The target is a YdhG-like domain-containing protein from Streptomycetaceae.

Target sequence: MDRVQEYIDAIPPGHRPLFDRVSGLILKEFPQVSVALSYGMPTYRVGKRRLYIGVWWHGVSIYGWGTDRDGGFSARHPTLISGKATIRLRSMDMAAVTDDELRALIRAALTA

Starting nanobody, numbered sequentially and not by an antibody scheme: EVQLVESGGGVVQPGRSLRLSCAASGFTFKDSMMHWVRQAPGKGLEWIGNIFGEDFTDYNPSLKSLVTISRDDSTNTLYLQMNSLRAEDTAIYYCARQLDDSFELGDLYWGKGTLVTVSS

Computed backbone of the complex, before any changes:
């Protein structure tokens, strides 16, 4: 079993649906994506671009998107932006963020 | 062996700023996500924030206006800048290293801690 699958299999049940939603949208938008662990997180790479998806005690965080490559996500959801260029999602945020918004983020971040 | 050694703690007056340091050895620091966590007397653990790569950071929302995490990969040092300190910021402050299966604060690799006392 590869290290990414071991990580995914160990995700606590309370956070697994949120991770699956984000990961599933990435895989659907970029079926050719390369997935490996970097910095202890599943990392999705397309060419020179990548997204890091980390599962934490608070939920799921998305890293690696650029300020000008987020499909308007930070402008629409400024309260979900944390630190320097981190999107922080909790289970309660699942209903407030649409799949279309996540797809726009994913396309903007991973398209060359 | 992995070592994380915090320093810079001590007694400081309310309203002042303080910078904590964490010297890391025994692993490839630049390839690791690092965290700051604190524990006030008689309280549970409180995650402060993390940093990885050059500039990716995340913070506890209740603290994000008061703290800044930075790192210097050339000296394998992690920093926590704290501003406008209050009595409730009195705690032992720990740096911690992210492991692949660290989904809870207790799963991190913890340093020794440094005590910060905010007192007039």
């Amino acid at each position: 079993m590869d290290r990414v699958q071991e990580y995914i299999d160990a995700i606590p049940p309370g956070h697994r649906p949120l991770f699956d939603r984000v990961s599933g949208l990435i895989l659907k938008e970029f079926p050719q994506v390369s997935v490996a662990l970097s910095y202890g997180m599943p990392t999705y790479r397309v060419g020179k671009r990548r997204l890091y998806i980390g599962v934490w005690w608070h939920g799921v965080s998305i890293y690696g998107w650029g300020t000008d490559r987020d499909g308007g996500f930070s402008a629409r959801h400024p309260t979900l932006i944390s630190g320097k260029a981190t999107i922080r999602l909790r289970s309660m945020d699942m209903a407030a963020v649409t799949d279309d918004e996540l797809r726009a983020l994913i396309r903007a971040a991973l398209t060359a | 062996e992995v070592q994380l050694v915090e320093s810079g703690g001590g007694v400081v007056q309310p309203g002042r700023s303080l910078r904590l340091s964490c010297a890391a050895s025994g692993f490839t620091f630049k390839d690791s996500m690092m965290h700051w966590v604190r524990q006030a007397p008689g309280k549970g653990l409180e995650w402060i924030g993390n940093i990885f790569g050059e500039d990716f950071t995340d913070y506890n929302p209740s603290l994000k206006s008061l703290v800044t995490i930075s790192r210097d990969d050339s000296t394998n040092t992690l920093y926590l800048q704290m501003n406008s300190l209050r009595a409730e910021d009195t705690a032992i402050y720990y740096c911690a290293r992210q492991l692949d299966d660290s989904f809870e604060l207790g799963d991190l690799y913890w340093g020794k801690g440094t005590l910060v006392t905010v007192s007039s």

All structures and changes in binding described here are computed predictions, not laboratory measurements.

Q: Binder Y59, in CDR2, lies against target G83, and its backbone hydrogen-bonds to target S82 and R88. What does Y59N do?

A: It ranks about level with the starting design and is not kept. Asparagine only grazes target S82 and R88, which suggests that the tyrosine's contacts contribute little here.

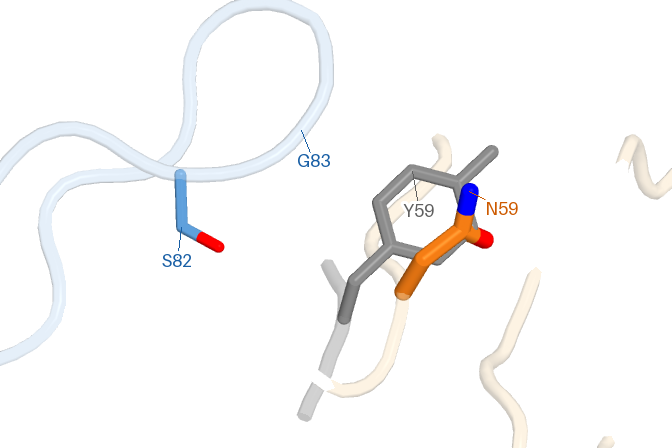
Y59N, with the old side chain in gray, the new one in orange and target S82 and G83 in blue. Dashes in these pictures mark polar contacts in a single prediction; the text goes by what most predictions agree on, which may be fewer bonds.

Q: Binder D31, in CDR1, brushes target Y39, while F56, in CDR2, rests on target Y52 and G64. How do D31L and F56S fare together?

A: The pair ranks far worse, so the starting design stays. The binder cannot be placed reliably, leaving no contacts to interpret. Serine may be too small to cover the surface under the ring, but D31L could also be responsible.

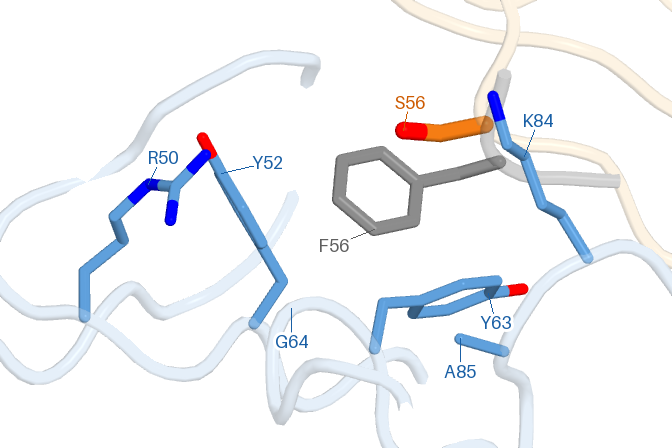
F56S, shown with target R50, Y52, Y63 and G64.

Q: Binder D58, in CDR2, forms a salt bridge with target R88, hydrogen-bonds to S82 and touches T86. What follows from D58R?

A: The variant scores far below the starting design and is dropped. Its position on the target is uncertain. A likely cause is the charge reversal, which would put a long, positive side chain beside the equally positive target R88.

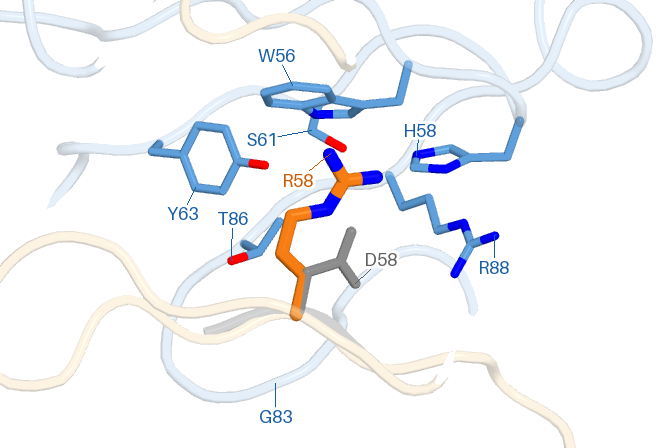
D58R laid onto the earlier design's pose, with target Y63, T86 and R88.

Q: Binder S102, in CDR3, has only faint contact with target W56. Does S102K change the prediction?

A: The predicted effect is neutral, and serine stays. Lysine finds no lasting partner on the target, so its added length and charge probably go unused.

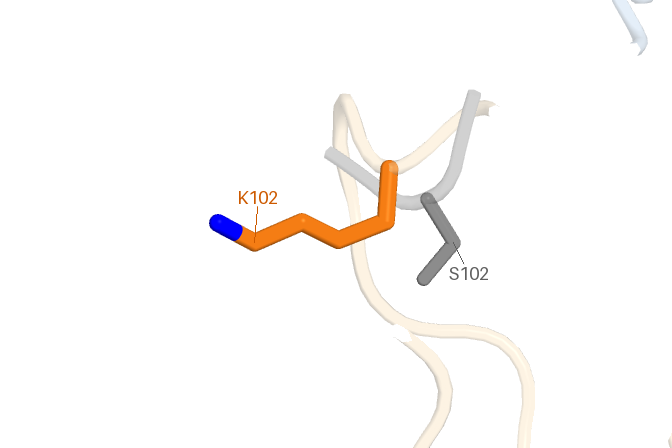
S102K, with no target residue close enough to be drawn.

Q: Binder F56 covers target Y52 and G64, and D100, in CDR3, forms a salt bridge with target R3. What happens with F56R and D100P?

A: The ranking hardly moves, and neither substitution is kept. Arginine skims target Y52 and G64, and proline skims Y7 and G40. The salt bridge disappears, as do hydrogen bonds from binder T57 to target K84 and T86. Neither the ring nor the acid seems indispensable, although opposing effects could be cancelling.

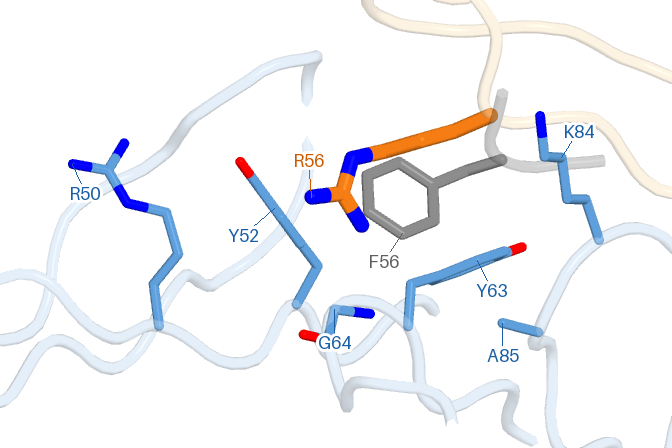
F56R, shown with target Y52, G64 and K84.

Q: Binder F52, in CDR2, nestles among target Y39, M41, Y52 and Y63. Target W57 is brushed by binder H35, in CDR1, and supports L105, in CDR3. How does the combination H35I, F52A and L105F rank?

A: It ranks worse and is set aside. Isoleucine reaches target W56 and phenylalanine stays on W57, but alanine retains only Y39. Binder F103 also loses its backbone hydrogen bond to target W57. Emptying the hydrophobic site around binder position 52 is a plausible cost, though this trial does not isolate it.

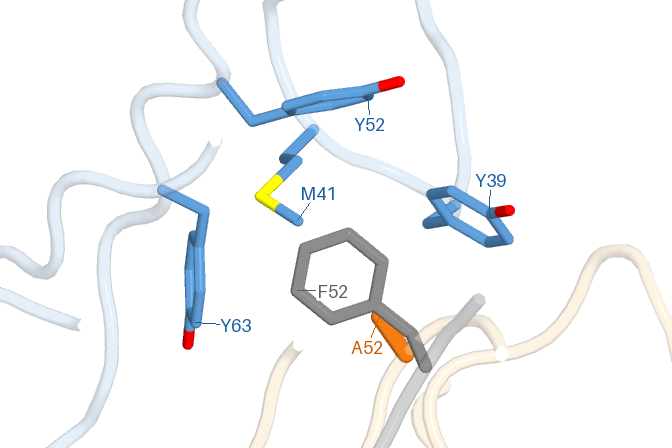
F52A, shown with target Y39, M41, Y52 and Y63.

Q: Binder F103, in CDR3, contacts target Y7, A10, I11, P12 and V55 and pairs its backbone with W57, while binder F56 sits on target Y52 and G64. What if both gain a hydroxyl, through F56Y and F103Y?

A: This design is predicted to bind more weakly and is not adopted. Binder Y56 keeps its contacts, adds target A85 and hydrogen-bonds to R50, but binder Y103 holds only target A10. Nearby, binder D100 loses target R3 and binder L105 leaves target W57. The largely nonpolar patch may accommodate a hydroxyl poorly, displacing CDR3.

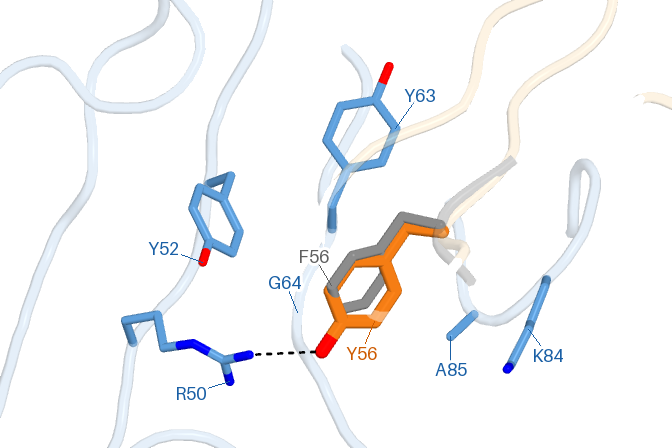
F56Y, shown with target R50, Y52, G64 and A85.

Q: Binder D101, in CDR3, makes no consistent contact with the target. What is the effect of D101F?

A: The predicted effect is positive, and this becomes the best design so far. The ring lies against R3, E6 and Y7 on a target helix. It probably helps by burying surface there and removing a negative charge near target E6. The gain comes even though binder D58 loses its salt bridge to target R88, while picking up Y63.

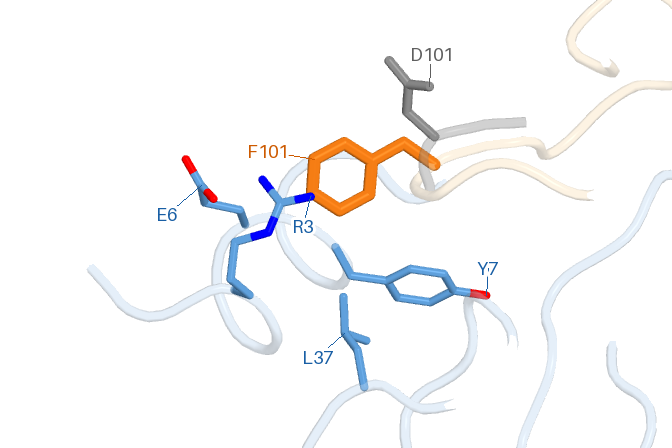
D101F, shown with target R3, E6, Y7 and L37.

Q: Binder F56 now touches target R50, G64 and A85, and binder F101 lies on the helix. How do F56P and F101V compare?

A: They score far below the best design so far and are discarded. No dependable arrangement of the complex emerges. Proline may distort the CDR2 backbone and valine may be too short to cover the helix, but their effects cannot be separated.

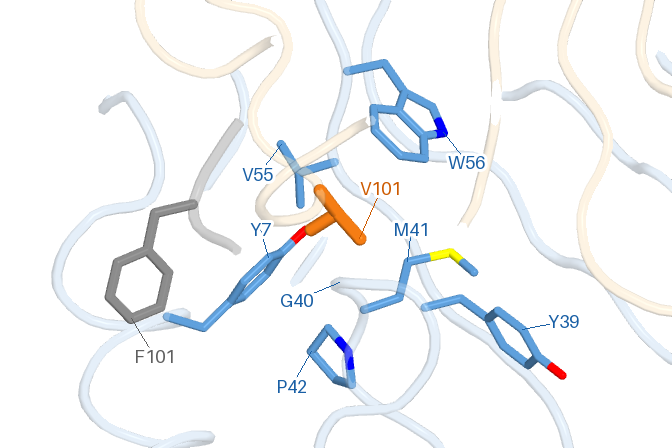
F101V laid onto the earlier design's pose, with target Y7, Y39, M41 and W56.

Q: In CDR2, binder N50 just reaches target Y63, while binder D58 contacts target Y63 and T86 and hydrogen-bonds to S82. What comes of N50W with D58Y?

A: The pair is predicted to destabilize the complex greatly and is dropped. Tryptophan meets target W56, H58 and Y63, and tyrosine touches S82 and hydrogen-bonds to R88. However, binder M33 loses target M41, and binder F56 loses target R50 and A85. The added bulk may push neighboring parts of the interface apart.

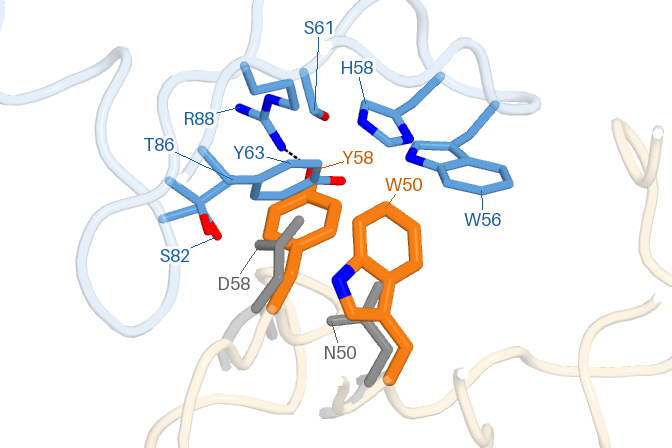
N50W and D58Y, shown with target W56, H58, Y63, S82 and R88.

Q: Binder K30, in CDR1, grazes target Y39, and binder F101 covers target R3, E6 and Y7. Where do K30H and F101D leave the design?

A: It ranks far worse, so both are rejected. Histidine is as marginal at target Y39 as lysine, and aspartate keeps only a trace of contact with Y7. Losing the ring probably accounts for part of the drop, though K30H may add to it.

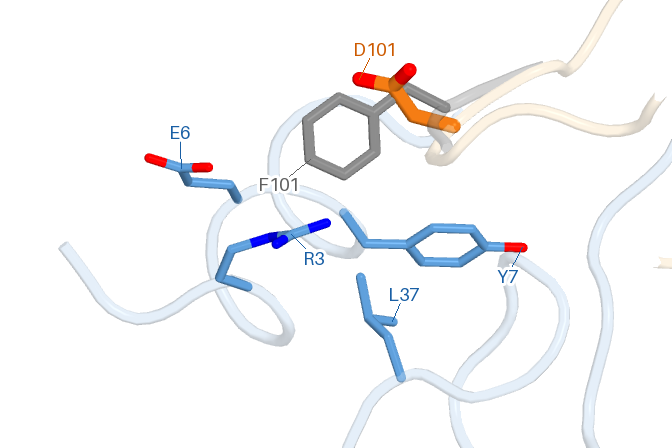
F101D, shown with target R3, E6, Y7 and L37.

Q: Binder S32, in CDR1, makes slight contact with target Y39. What does S32Y bring?

A: It scores about the same as the best design so far and is not kept. The larger side chain still only brushes target Y39. Framework W47 of the binder gains contact with target H58, without evident benefit.

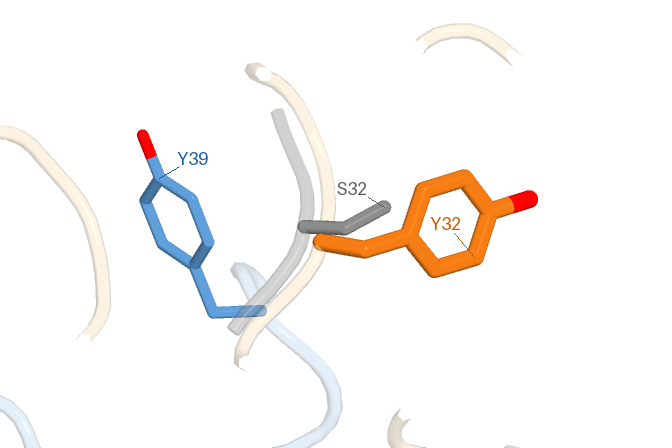
S32Y, shown with target Y39.

Q: Binder D58 contacts target Y63, S82 and T86, and binder D100 pairs with target R3. What if both acids are lengthened, through D58E and D100E?

A: The design is predicted to bind more tightly, and both substitutions carry forward. Binder E58 regains the salt bridge to target R88 and hydrogen-bonds to S61 and Y63. Binder E100 keeps its bridge to target R3 and adds L37, while binder N50 gains a hydrogen bond to target Y63. Extra reach with the same charge probably helps, though either substitution could supply the gain.

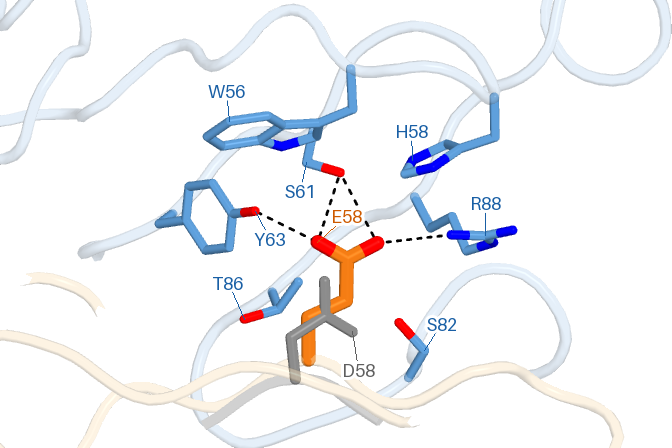
D58E, shown with target S61, Y63, T86 and R88.

Q: Binder F52 still sits among target Y39, M41, Y52 and Y63. How does F52L fare?

A: It ranks worse, and phenylalanine stays. Leucine touches the same residues, so its partners alone do not explain the result. Nearby, binder F56 loses target Y52 and binder E58 no longer leans on target Y63. A broad, flat ring may fit this aromatic site and support CDR2 better than a branched chain.

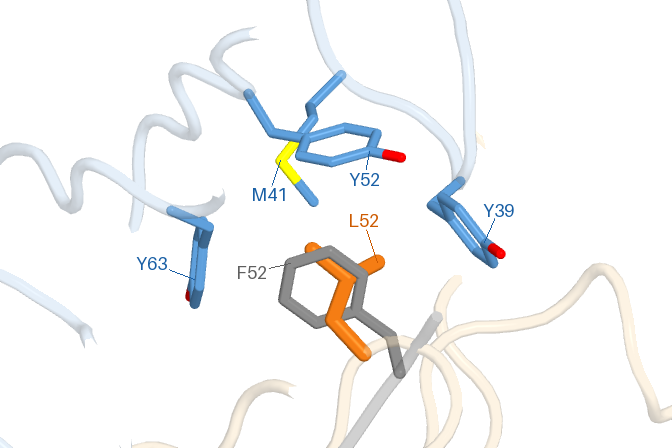
F52L, shown with target Y39, M41, Y52 and Y63.

Q: In the best design so far, binder F101 rests on target E6 and Y7. What does F101D do by itself?

A: The predicted effect is negative, so the ring is retained. Aspartate touches target Y7 but loses E6, whose charge would tend to repel it. This mirrors the D101F trial and supports a preference for an uncharged ring over an acid here.

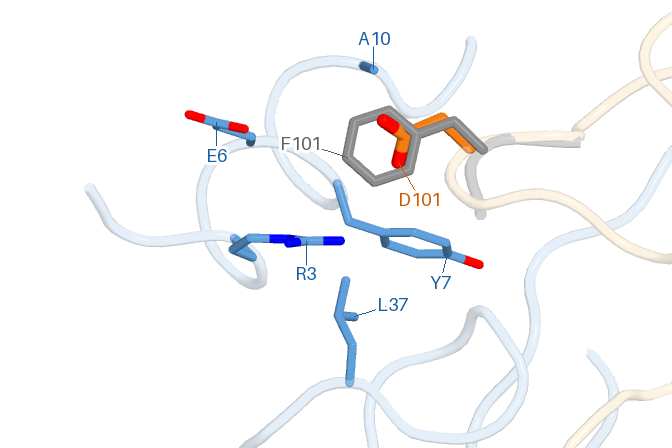
F101D, shown with target R3, E6, Y7 and A10.

Q: In CDR2, binder F52 occupies its aromatic site, D55 skims target K84, and binder T57 hydrogen-bonds to target K84 and T86. What is the result of F52E, D55N and T57V?

A: Predicted binding is far weaker, and none is kept. The binder has no reliable placement. Glutamate would bring a charge into a hydrophobic site, and valine lacks the hydroxyl with which threonine can bond to the target backbone. Either could be costly, and a role for D55N cannot be excluded.

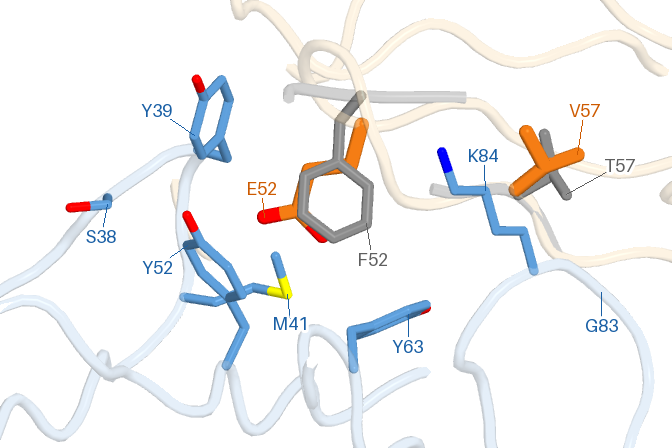
F52E and T57V laid onto the earlier design's pose, with target Y39, M41, Y52, Y63 and K84.

Q: Binder S32 and CDR3 residue E104 lightly touch target Y39 and W57, respectively, while binder F56 contacts target R50, Y52, G64 and A85. How do S32Y, F56I and E104Y rank together?

A: They rank better, and all are kept. Binder Y104 settles on target P12, binder I56 shifts to target Y63, and binder Y32 still only grazes target Y39. Binder E58 gains a hydrogen bond to target S82, while binder E54 loses its bonds to target R50 and K84. Aromatic rings often stack well on proline, and S32Y alone is neutral in an earlier design, so E104Y or F56I is the likelier source, but neither is isolated.

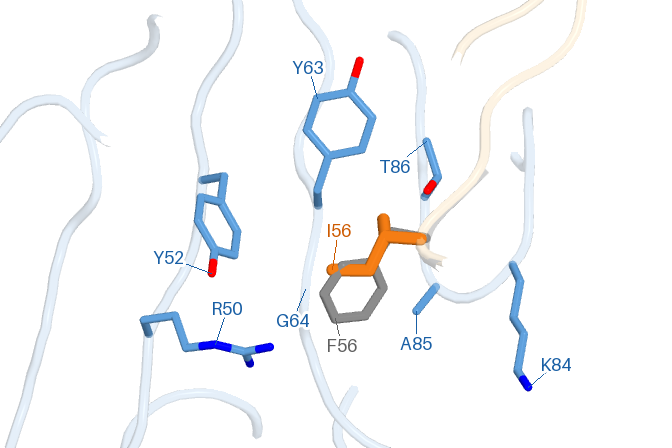
F56I, shown with target R50, Y52, Y63, G64 and A85.

The best design overall carries S32Y, F56I, D58E, D100E, D101F and E104Y. It ranks far better than the start, and its interface is predicted with confidence.

Final sequence: EVQLVESGGGVVQPGRSLRLSCAASGFTFKDYMMHWVRQAPGKGLEWIGNIFGEDITEYNPSLKSLVTISRDDSTNTLYLQMNSLRAEDTAIYYCARQLEFSFYLGDLYWGKGTLVTVSS

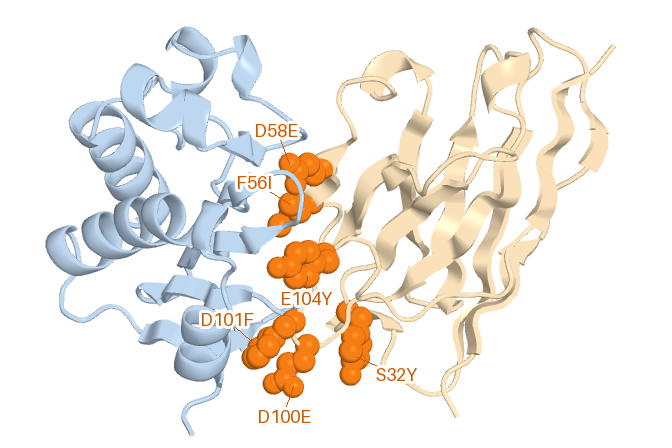
The whole final complex, with the target in pale blue, the binder in pale orange and the side chains that differ from the start as orange spheres.

The predictions favor a binder whose CDR3 lays aromatic rings along the target's helix and the adjoining loop. Binder F101, on target E6, Y7 and A10, has the most direct support. Binder F103 covers target Y7, A10, I11, P12 and V55, with binder Y104 on target P12 and binder L105 on target W57. In CDR2, they favor phenylalanine at position 52, among target Y39, M41, Y52 and Y63, and an acid at 58, where glutamate reaches target S61, Y63 and S82. Glutamate at binder position 100 suits target R3 but may be dispensable, and position 56 need not be aromatic.

The clearest things to avoid in the binder are a smaller side chain at 52, a positive charge at 58 and aspartate at 101. Combined substitutions also cast doubt on serine or proline at 56, tyrosine at 103 and bulky rings at both 50 and 58.